Designing a minibinder against a HutD/Ves family protein

A tryptophan on one of the target's strands is the landmark of this site, flanked by further strands and several loops. The target is a HutD/Ves family protein from Ruegeria atlantica. All structures and binding outcomes here were predicted by computation, and none was measured.

Target sequence: MKHVRTRTLEPILWKNGLGTTREIAQGSGEQGVIWRVSLADVEADGPFSTFQGMSRILTVVEGDGFDLVGPATPLNARFSDPLRFSGDLKLWCRLEAGPVRNFNVIYDPVQCAASVDCLTGEDTHKLQAGPNEVLCLFSVYKGCSIDGNRVEPTEAAILKDGNFTAIGFEDSITLMARLKNR

Starting binder, 68 residues: MVARLRELFRRMQAAPNDEERLREFREFVRGFNIVLARYRELSPAEQREFDAILVESHDFLQRHGYAQ

In silico complex, binder last:
């Protein structure tokens, strides 16, 4: 497994100055990037980026959440609740009560299937990462253990080509993103 | 309320450089959020104009790298 300490990742400040993004992992093909996993810190309300032809799964991991407002669809981003939406939507972010950190999966749905599951509490999960498949586990709260390796809150683990045992702690919250190239 | 927001958008579009555009962006965001909070109080014509501003400003902001 690859242990990603997101605090050591270079934050990329947005041009508008209202937040940052850290890239956790990406998968690419012949035509470019197929999927990205990132951590974003949103400091203020504002326009939300489009990613033409892509799908998104966004999960709030710190803060009180925000709404995504567009002409047709109100979407609500809330703590530990994965929100799936089209990257083509023109949306405005409105913070509920101060800054938010969110975990993002952005992927090309033609080339990739993706999901995000929220694993809670003291439990044992036997996970398999098959061919063309990547698992990204992110500790939201209280950490987890993967094959005896501790993953602390805000850290991630990238799992490829194998079987893994993930163990949650009491009251823990861990996101599991699964990216599978078609 | 919506007419003022359209004027703020025009000022942002007319900004001659990134420094002034960022300043106008901040004013536009503040005005946008005020109108959004009161969207249900808008007339149908005002709602249509606000929705147009949303789409047009989003396109503009995305092109200039101001979306988040």
């Amino acid at each position: 497994m690859k242990h990603v300490r997101t605090r050591t990742l270079e934050p990329i400040l947005w041009k508008n100055g209202l937040g940052t993004t850290r890239e956790i992992a990406q998968g690419s093909g012949e035509q470019g990037v197929i999927w990205r996993v990132s951590l974003a810190d949103v400091e203020a309300d504002g326009p939300f980026s489009t990613f033409q032809g892509m799908s998104r799964i966004l999960t709030v991991v710190e803060g009180d959440g925000f709404d995504l407002v567009g002409p047709a669809t109100p979407l609500n981003a809330r703590f530990s609740d994965p929100l799936r939406f089209s990257g083509d939507l023109k949306l405005w972010c409105r913070l509920e009560a101060g800054p938010v950190r969110n975990f993002n999966v952005i992927y090309d749905p033609v080339q990739c299937a993706a999901s995000v599951d929220c694993l809670t509490g003291e439990d044992t999960h036997k996970l398999q990462a098959g061919p063309n498949e990547v698992l990204c586990l992110f500790s939201v709260y209280k950490g987890c253990s993967i094959d005896g390796n501790r993953v602390e809150p805000t850290e991630a683990a990238i799992l490829k080509d194998g079987n893994f045992t993930a163990i949650g702690f009491e009251d823990s919250i861990t996101l599991m993103a699964r990216l599978k190239n078609r | 309320m919506v007419a003022r927001l359209r004027e703020l958008f025009r000022r942002m579009q007319a900004a001659p450089n990134d420094e002034e555009r960022l300043r106008e962006f901040r004013e536009f965001v503040r005005g946008f959020n005020i109108v959004l909070a009161r969207y249900r109080e808008l007339s149908p014509a005002e709602q249509r104009e606000f929705d147009a501003i949303l789409v047009e400003s989003h396109d503009f902001l995305q092109r200039h790298g101001y979306a988040q």

In the starting model, the binder's helix 2 lay against that tryptophan, W92. Helix 3 ran past the target's P47 and K90, and the C-terminal loop met the target's W14 to N16 and P47 to S49. Each variant was built on the best design so far, the parent sequence.

1. Carrying Y66R+A67S, the binder was predicted to bind worse than the parent sequence. In its terminal loop, Y66 had packed on the target's K15 and N16. Arginine instead lay against the target's F51 and near R36, a like charge. Possible repulsion there may have outweighed the serine's new hydrogen bonds to the target's P47 and S49.

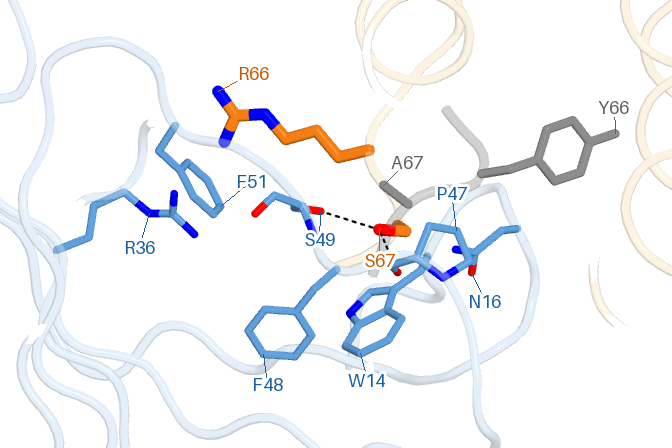
Y66R+A67S near target N16, R36, S49 and F51, with old side chains gray, new ones orange and target residues blue. Each close-up shows one of several predicted models, with close polar atoms joined by dashes; the text follows the consensus of the predictions, so the two can differ.

2. The L22V+Y66H variant was judged worse in predicted binding. On helix 2, the shorter valine no longer reached the target's N16. Histidine kept the backbone hydrogen bond to N16 but lost the tyrosine's packing, so either swap could have been responsible.

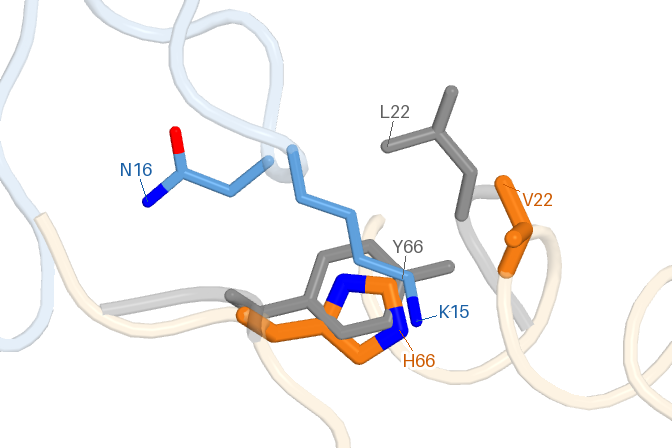
L22V+Y66H with target K15 and N16.

3. F28L+L54V was a loss for predicted binding. Leucine on helix 2 gave up the phenylalanine's contact with the target's W92, while valine on helix 3 left the target's G70 and only grazed K90. Both smaller side chains probably left this patch underfilled.

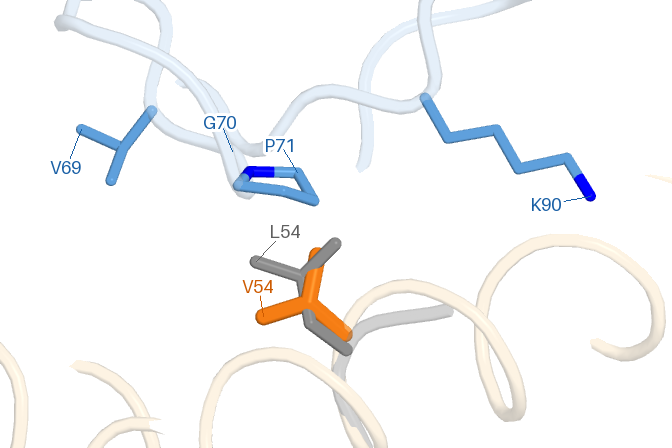
L54V with target V69, G70, P71 and K90.

4. With Y66N alone, the binder was expected to bind worse than the parent sequence. Asparagine hardly reached the target's K15 and N16, and backbone hydrogen bonds to both disappeared. The tyrosine ring had probably helped seat the whole loop.

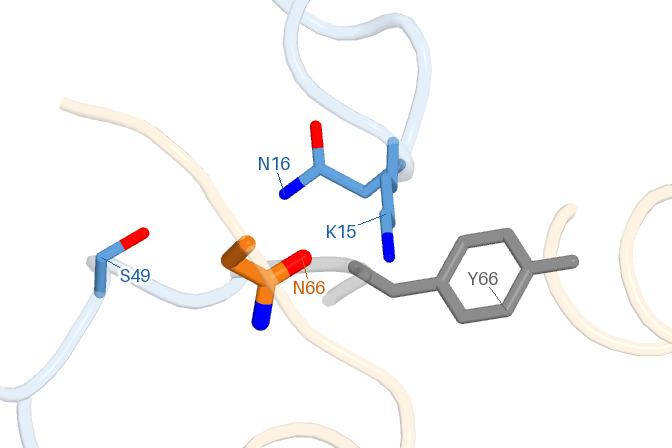
Y66N with target K15, N16 and S49, the old binder superimposed on the new pose.

5. For F32A+H58Q, computed binding came out worse. Glutamine on helix 3 preserved the histidine's hydrogen bond to the target's F48 backbone, and alanine on helix 2 still touched the target's W92. The contacts explained little, although a methyl group offers much less surface than a phenyl ring.

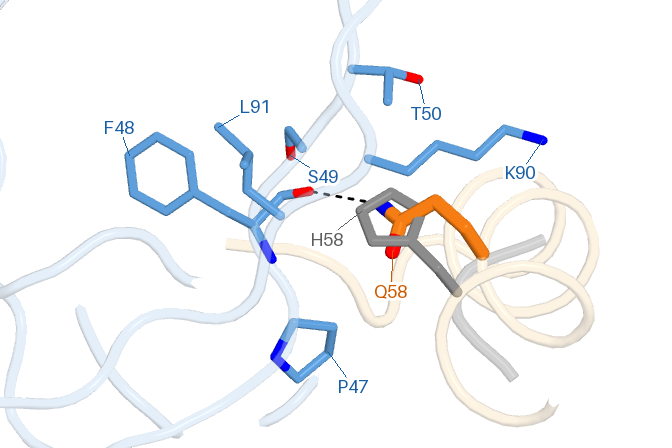
H58Q with target F48, T50 and K90.

6. Q68F was neutral in the prediction. At the binder's last position, phenylalanine traded a hydrogen bond to the target's A44 backbone for broader packing, including L18, V42 and C93. The extra contact brought no evident benefit, and glutamine stayed.

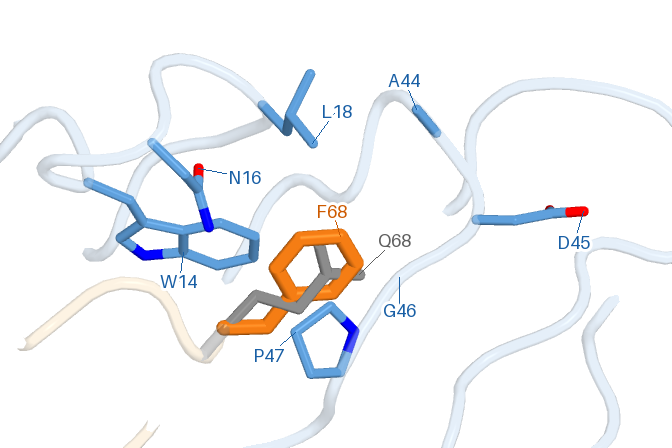
Q68F with target W14, L18, A44 and P47.

7. Carrying F28H+L36A on helix 2, the binder was modelled as binding worse. Histidine still met the target's W92, but alanine lost the target's V69 and only brushed R94. The binder's N33 also lost its hydrogen bond to W92. A more polar ring or the reduced bulk could have been the cause.

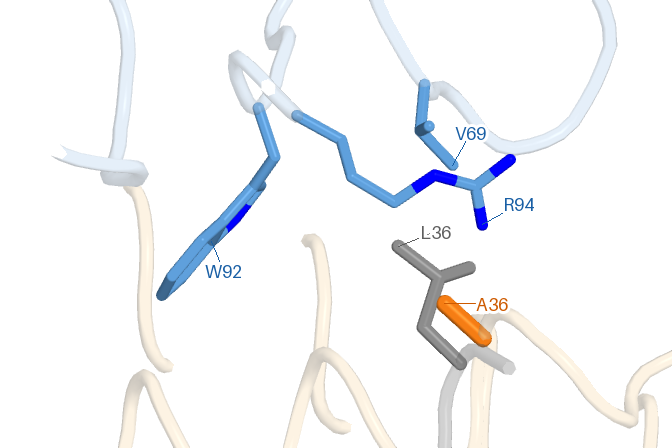
L36A with target V69, W92 and R94.

8. The Y66R variant, this time with no second swap, was judged far worse in predicted binding. Arginine made only glancing contact with the target's K15, N16 and S49, and the binder's H64 and Q68 lost hydrogen bonds. A flexible cation seemed a poor substitute for a ring beside a lysine.

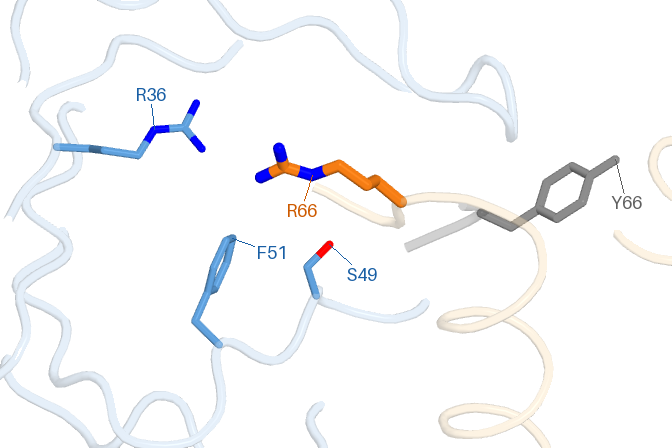
Y66R with target R36, S49 and F51, the old binder superimposed on the new pose.

9. A67L was a gain for predicted binding and entered the parent sequence. Leucine kept the loop's contact with the target's P47 but lost those with S49, while the binder's Q62 shifted its hydrogen bond from the target's T50 backbone to the side chain. More nonpolar surface against proline may have helped, though the contacts alone did not explain the gain.

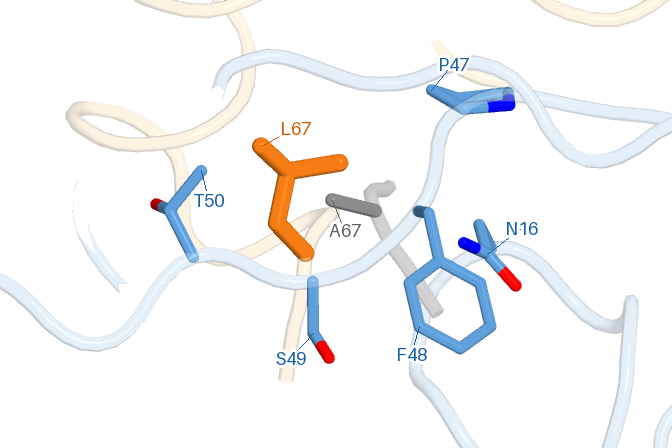
A67L with target P47, S49 and T50.

10. With Q62D+Y66W, the binder was predicted to bind better, and both swaps were carried forward. Aspartate on helix 3 retained the hydrogen bond to the target's T50. Tryptophan repeated the tyrosine's contacts with the target's K15 and N16 using a broader ring, and the binder's L67 now reached the target's S49 and T50. The credit could not be divided between the swaps.

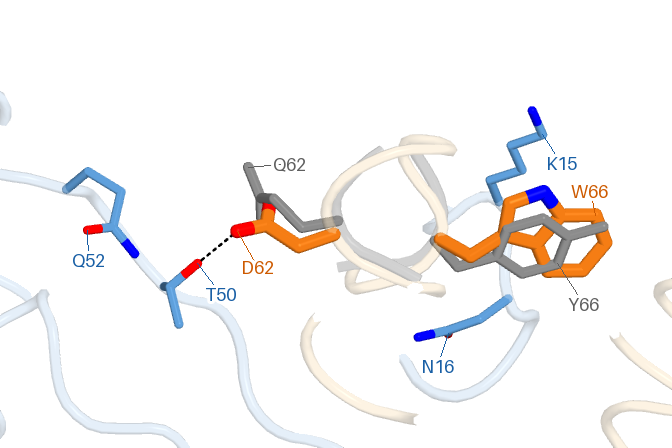
Q62D+Y66W with target K15, N16 and T50.

11. The L61M+G65L variant fared far worse in computed binding. Methionine on helix 3 still packed on the target's P47, and position 65 remained at the fringe of the target's K15, so their contacts gave no explanation. Glycine may have allowed a turn into the loop that leucine would strain.

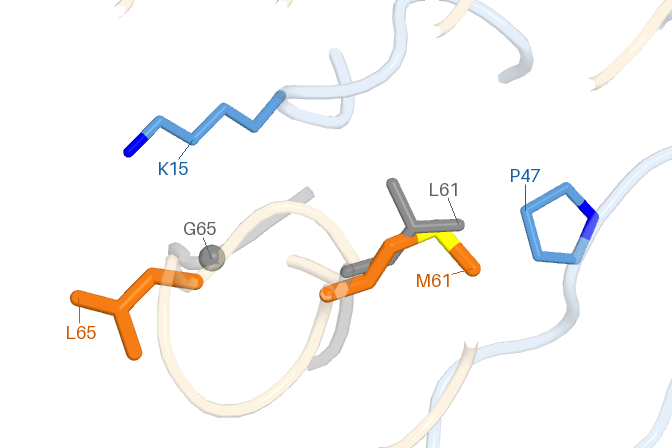
L61M+G65L with target K15 and P47.

12. Q68E made no real difference to predicted binding and was not kept at this stage. Glutamate packed on the target's W14 and S49 as glutamine had, gaining a hydrogen bond to T21 while losing a backbone one to K15, apparently an even exchange.

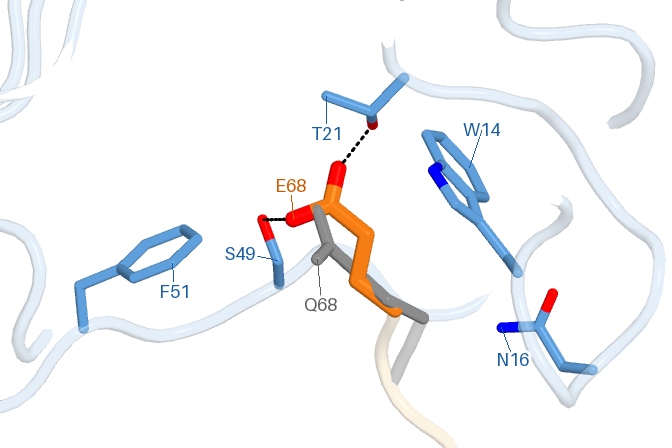
Q68E with target W14, T21 and S49.

13. Carrying V29W+L36D on helix 2, the binder was expected to bind far worse. Tryptophan added a hydrogen bond to the target's D45, and aspartate formed a salt bridge with the target's R94. However, the binder's F32 and position 36 both left the target's W92, and the binder's F25 lost the target's N16 and L18. The new polar contacts seemed to come at the expense of the helix's fit.

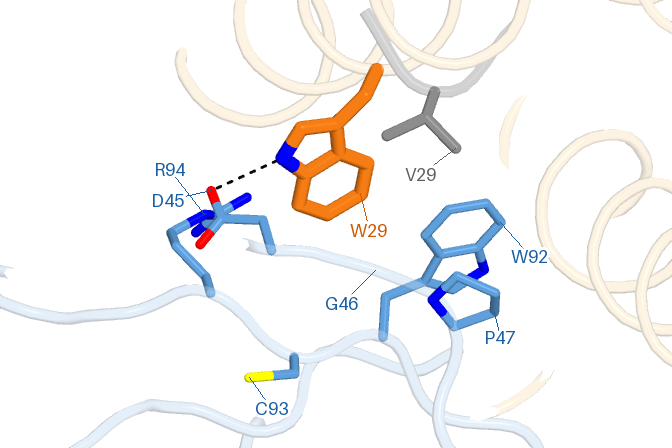
V29W with target D45, W92 and R94.

14. The L54F+Q68E variant was judged better in predicted binding and became the parent sequence. On helix 3, L54 had packed only on the target's K90, whereas phenylalanine spanned G70, K90, L91 and W92. Glutamate kept the glutamine's contacts and had been neutral alone on the same parent, so the ring probably supplied the gain.

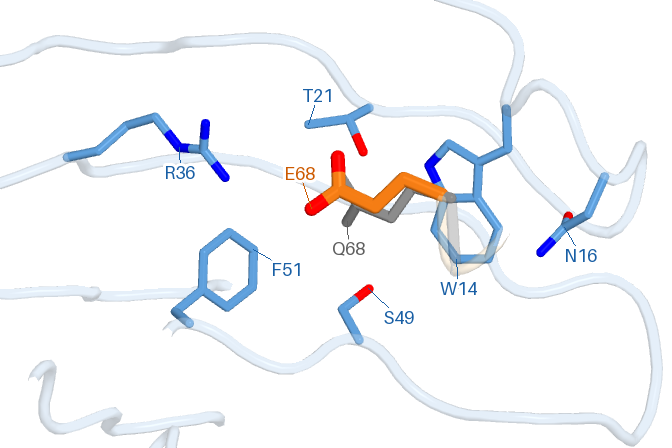
Q68E with target W14, T21, R36 and S49.

15. V29A+E68H was a large loss for predicted binding. Alanine on helix 2 still touched the target's W92, though with less surface to offer. Histidine met the target's W14 and F48 but dropped the backbone hydrogen bond to K15, and the binder's H58 lost its bond to the target's L91. Neither swap could be singled out.

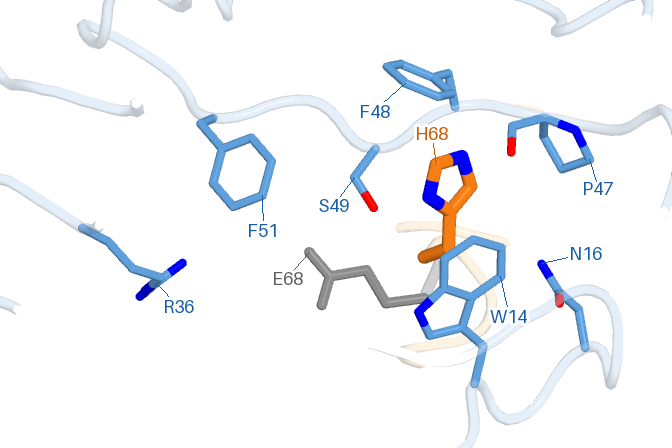
E68H with target W14, F48 and S49.

16. With L67Y, the binder was modelled as binding far worse. Tyrosine gained the target's F48 but lost T50 and the backbone hydrogen bond to S49. The target's K15 also lost its salt bridge with the binder's D18 and its backbone bond with E68, suggesting that the bulky ring displaced the loop.

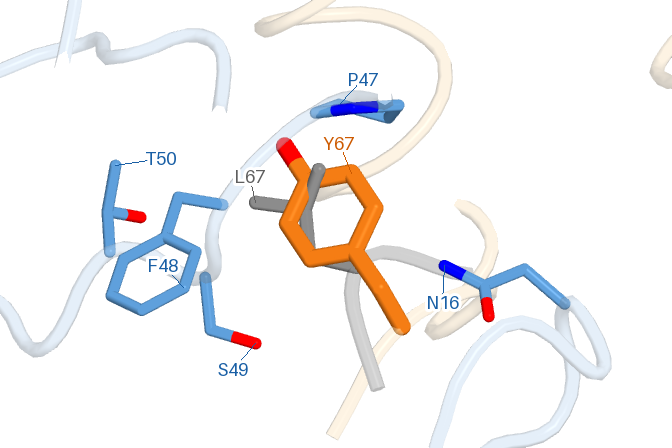
L67Y with target P47, F48, S49 and T50.

17. For F25M+F32L, computed binding came out far worse. On helix 2, methionine kept the target's N16 and L18 but lost P47, while leucine stayed on W92. The binder's loop also lost backbone hydrogen bonds to the target's K15 and S49. One or both rings may have braced the interface.

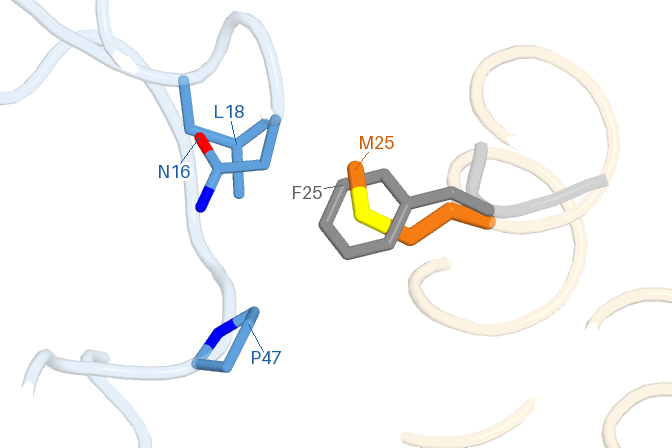
F25M with target N16, L18 and P47.

18. E68F was a large predicted loss. Phenylalanine kept the target's W14 and reached V42, P47 and F48, but its backbone bond moved from K15 to P47, and the binder's L67 lost its bond to the target's S49. The same residue had been neutral in variant 6, so its cost probably depended on the since altered neighbors.

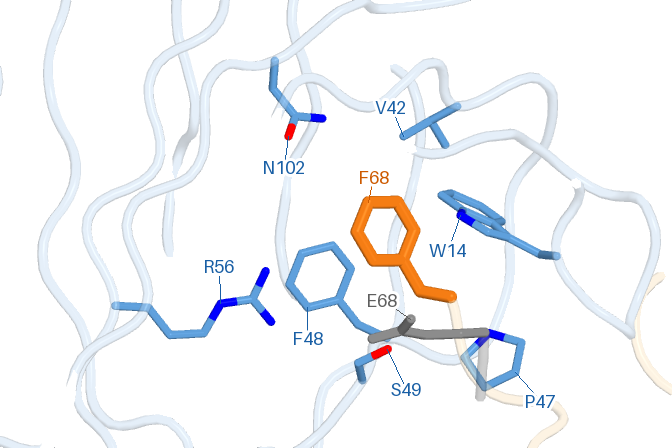
E68F with target W14, V42, P47 and F48.

The best design was variant 14, carrying L54F+Q62D+Y66W+A67L+Q68E. It was predicted to bind far better than the starting binder, with a confidently modelled interface.

Final sequence: MVARLRELFRRMQAAPNDEERLREFREFVRGFNIVLARYRELSPAEQREFDAIFVESHDFLDRHGWLE

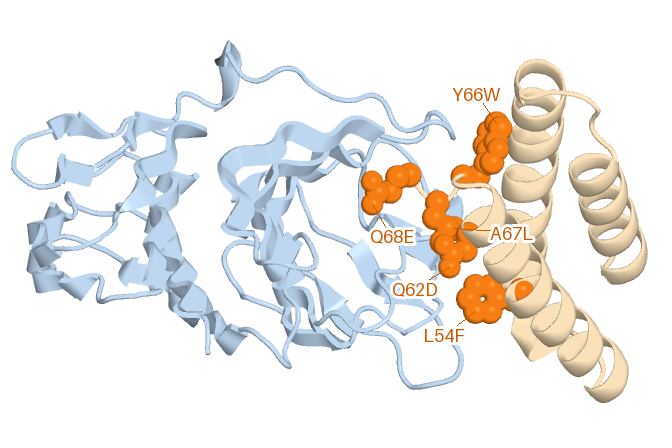
The final complex, target pale blue and binder pale orange, with side chains changed from the start as orange spheres.

Overall, the predictions favored nonpolar cover for the target's W92, supplied by the binder's F28, V29, F32 and especially F54, with F25 and L61 against the target's P47. Variants that shrank these side chains fared worse, though always with two swaps at once. Around this core, the favored design kept salt bridges from the binder's D18 and D59 to the target's K15 and K90, and hydrogen bonds from N33, H58 and D62 to the target's W92, F48 backbone and T50, respectively.

In the binder's loop, the models preferred a large aromatic at 66 against the target's K15 and N16, leucine at 67 over the target's P47, and glutamine or glutamate at 68. They argued against arginine or asparagine at 66, tyrosine at 67 and a ring at 68 in the final setting. Less certainly, they discouraged replacing G65 or crowding helix 2 with bulk and charge. Extra contacts tended not to pay when existing packing or the loop's backbone hydrogen bonds were lost.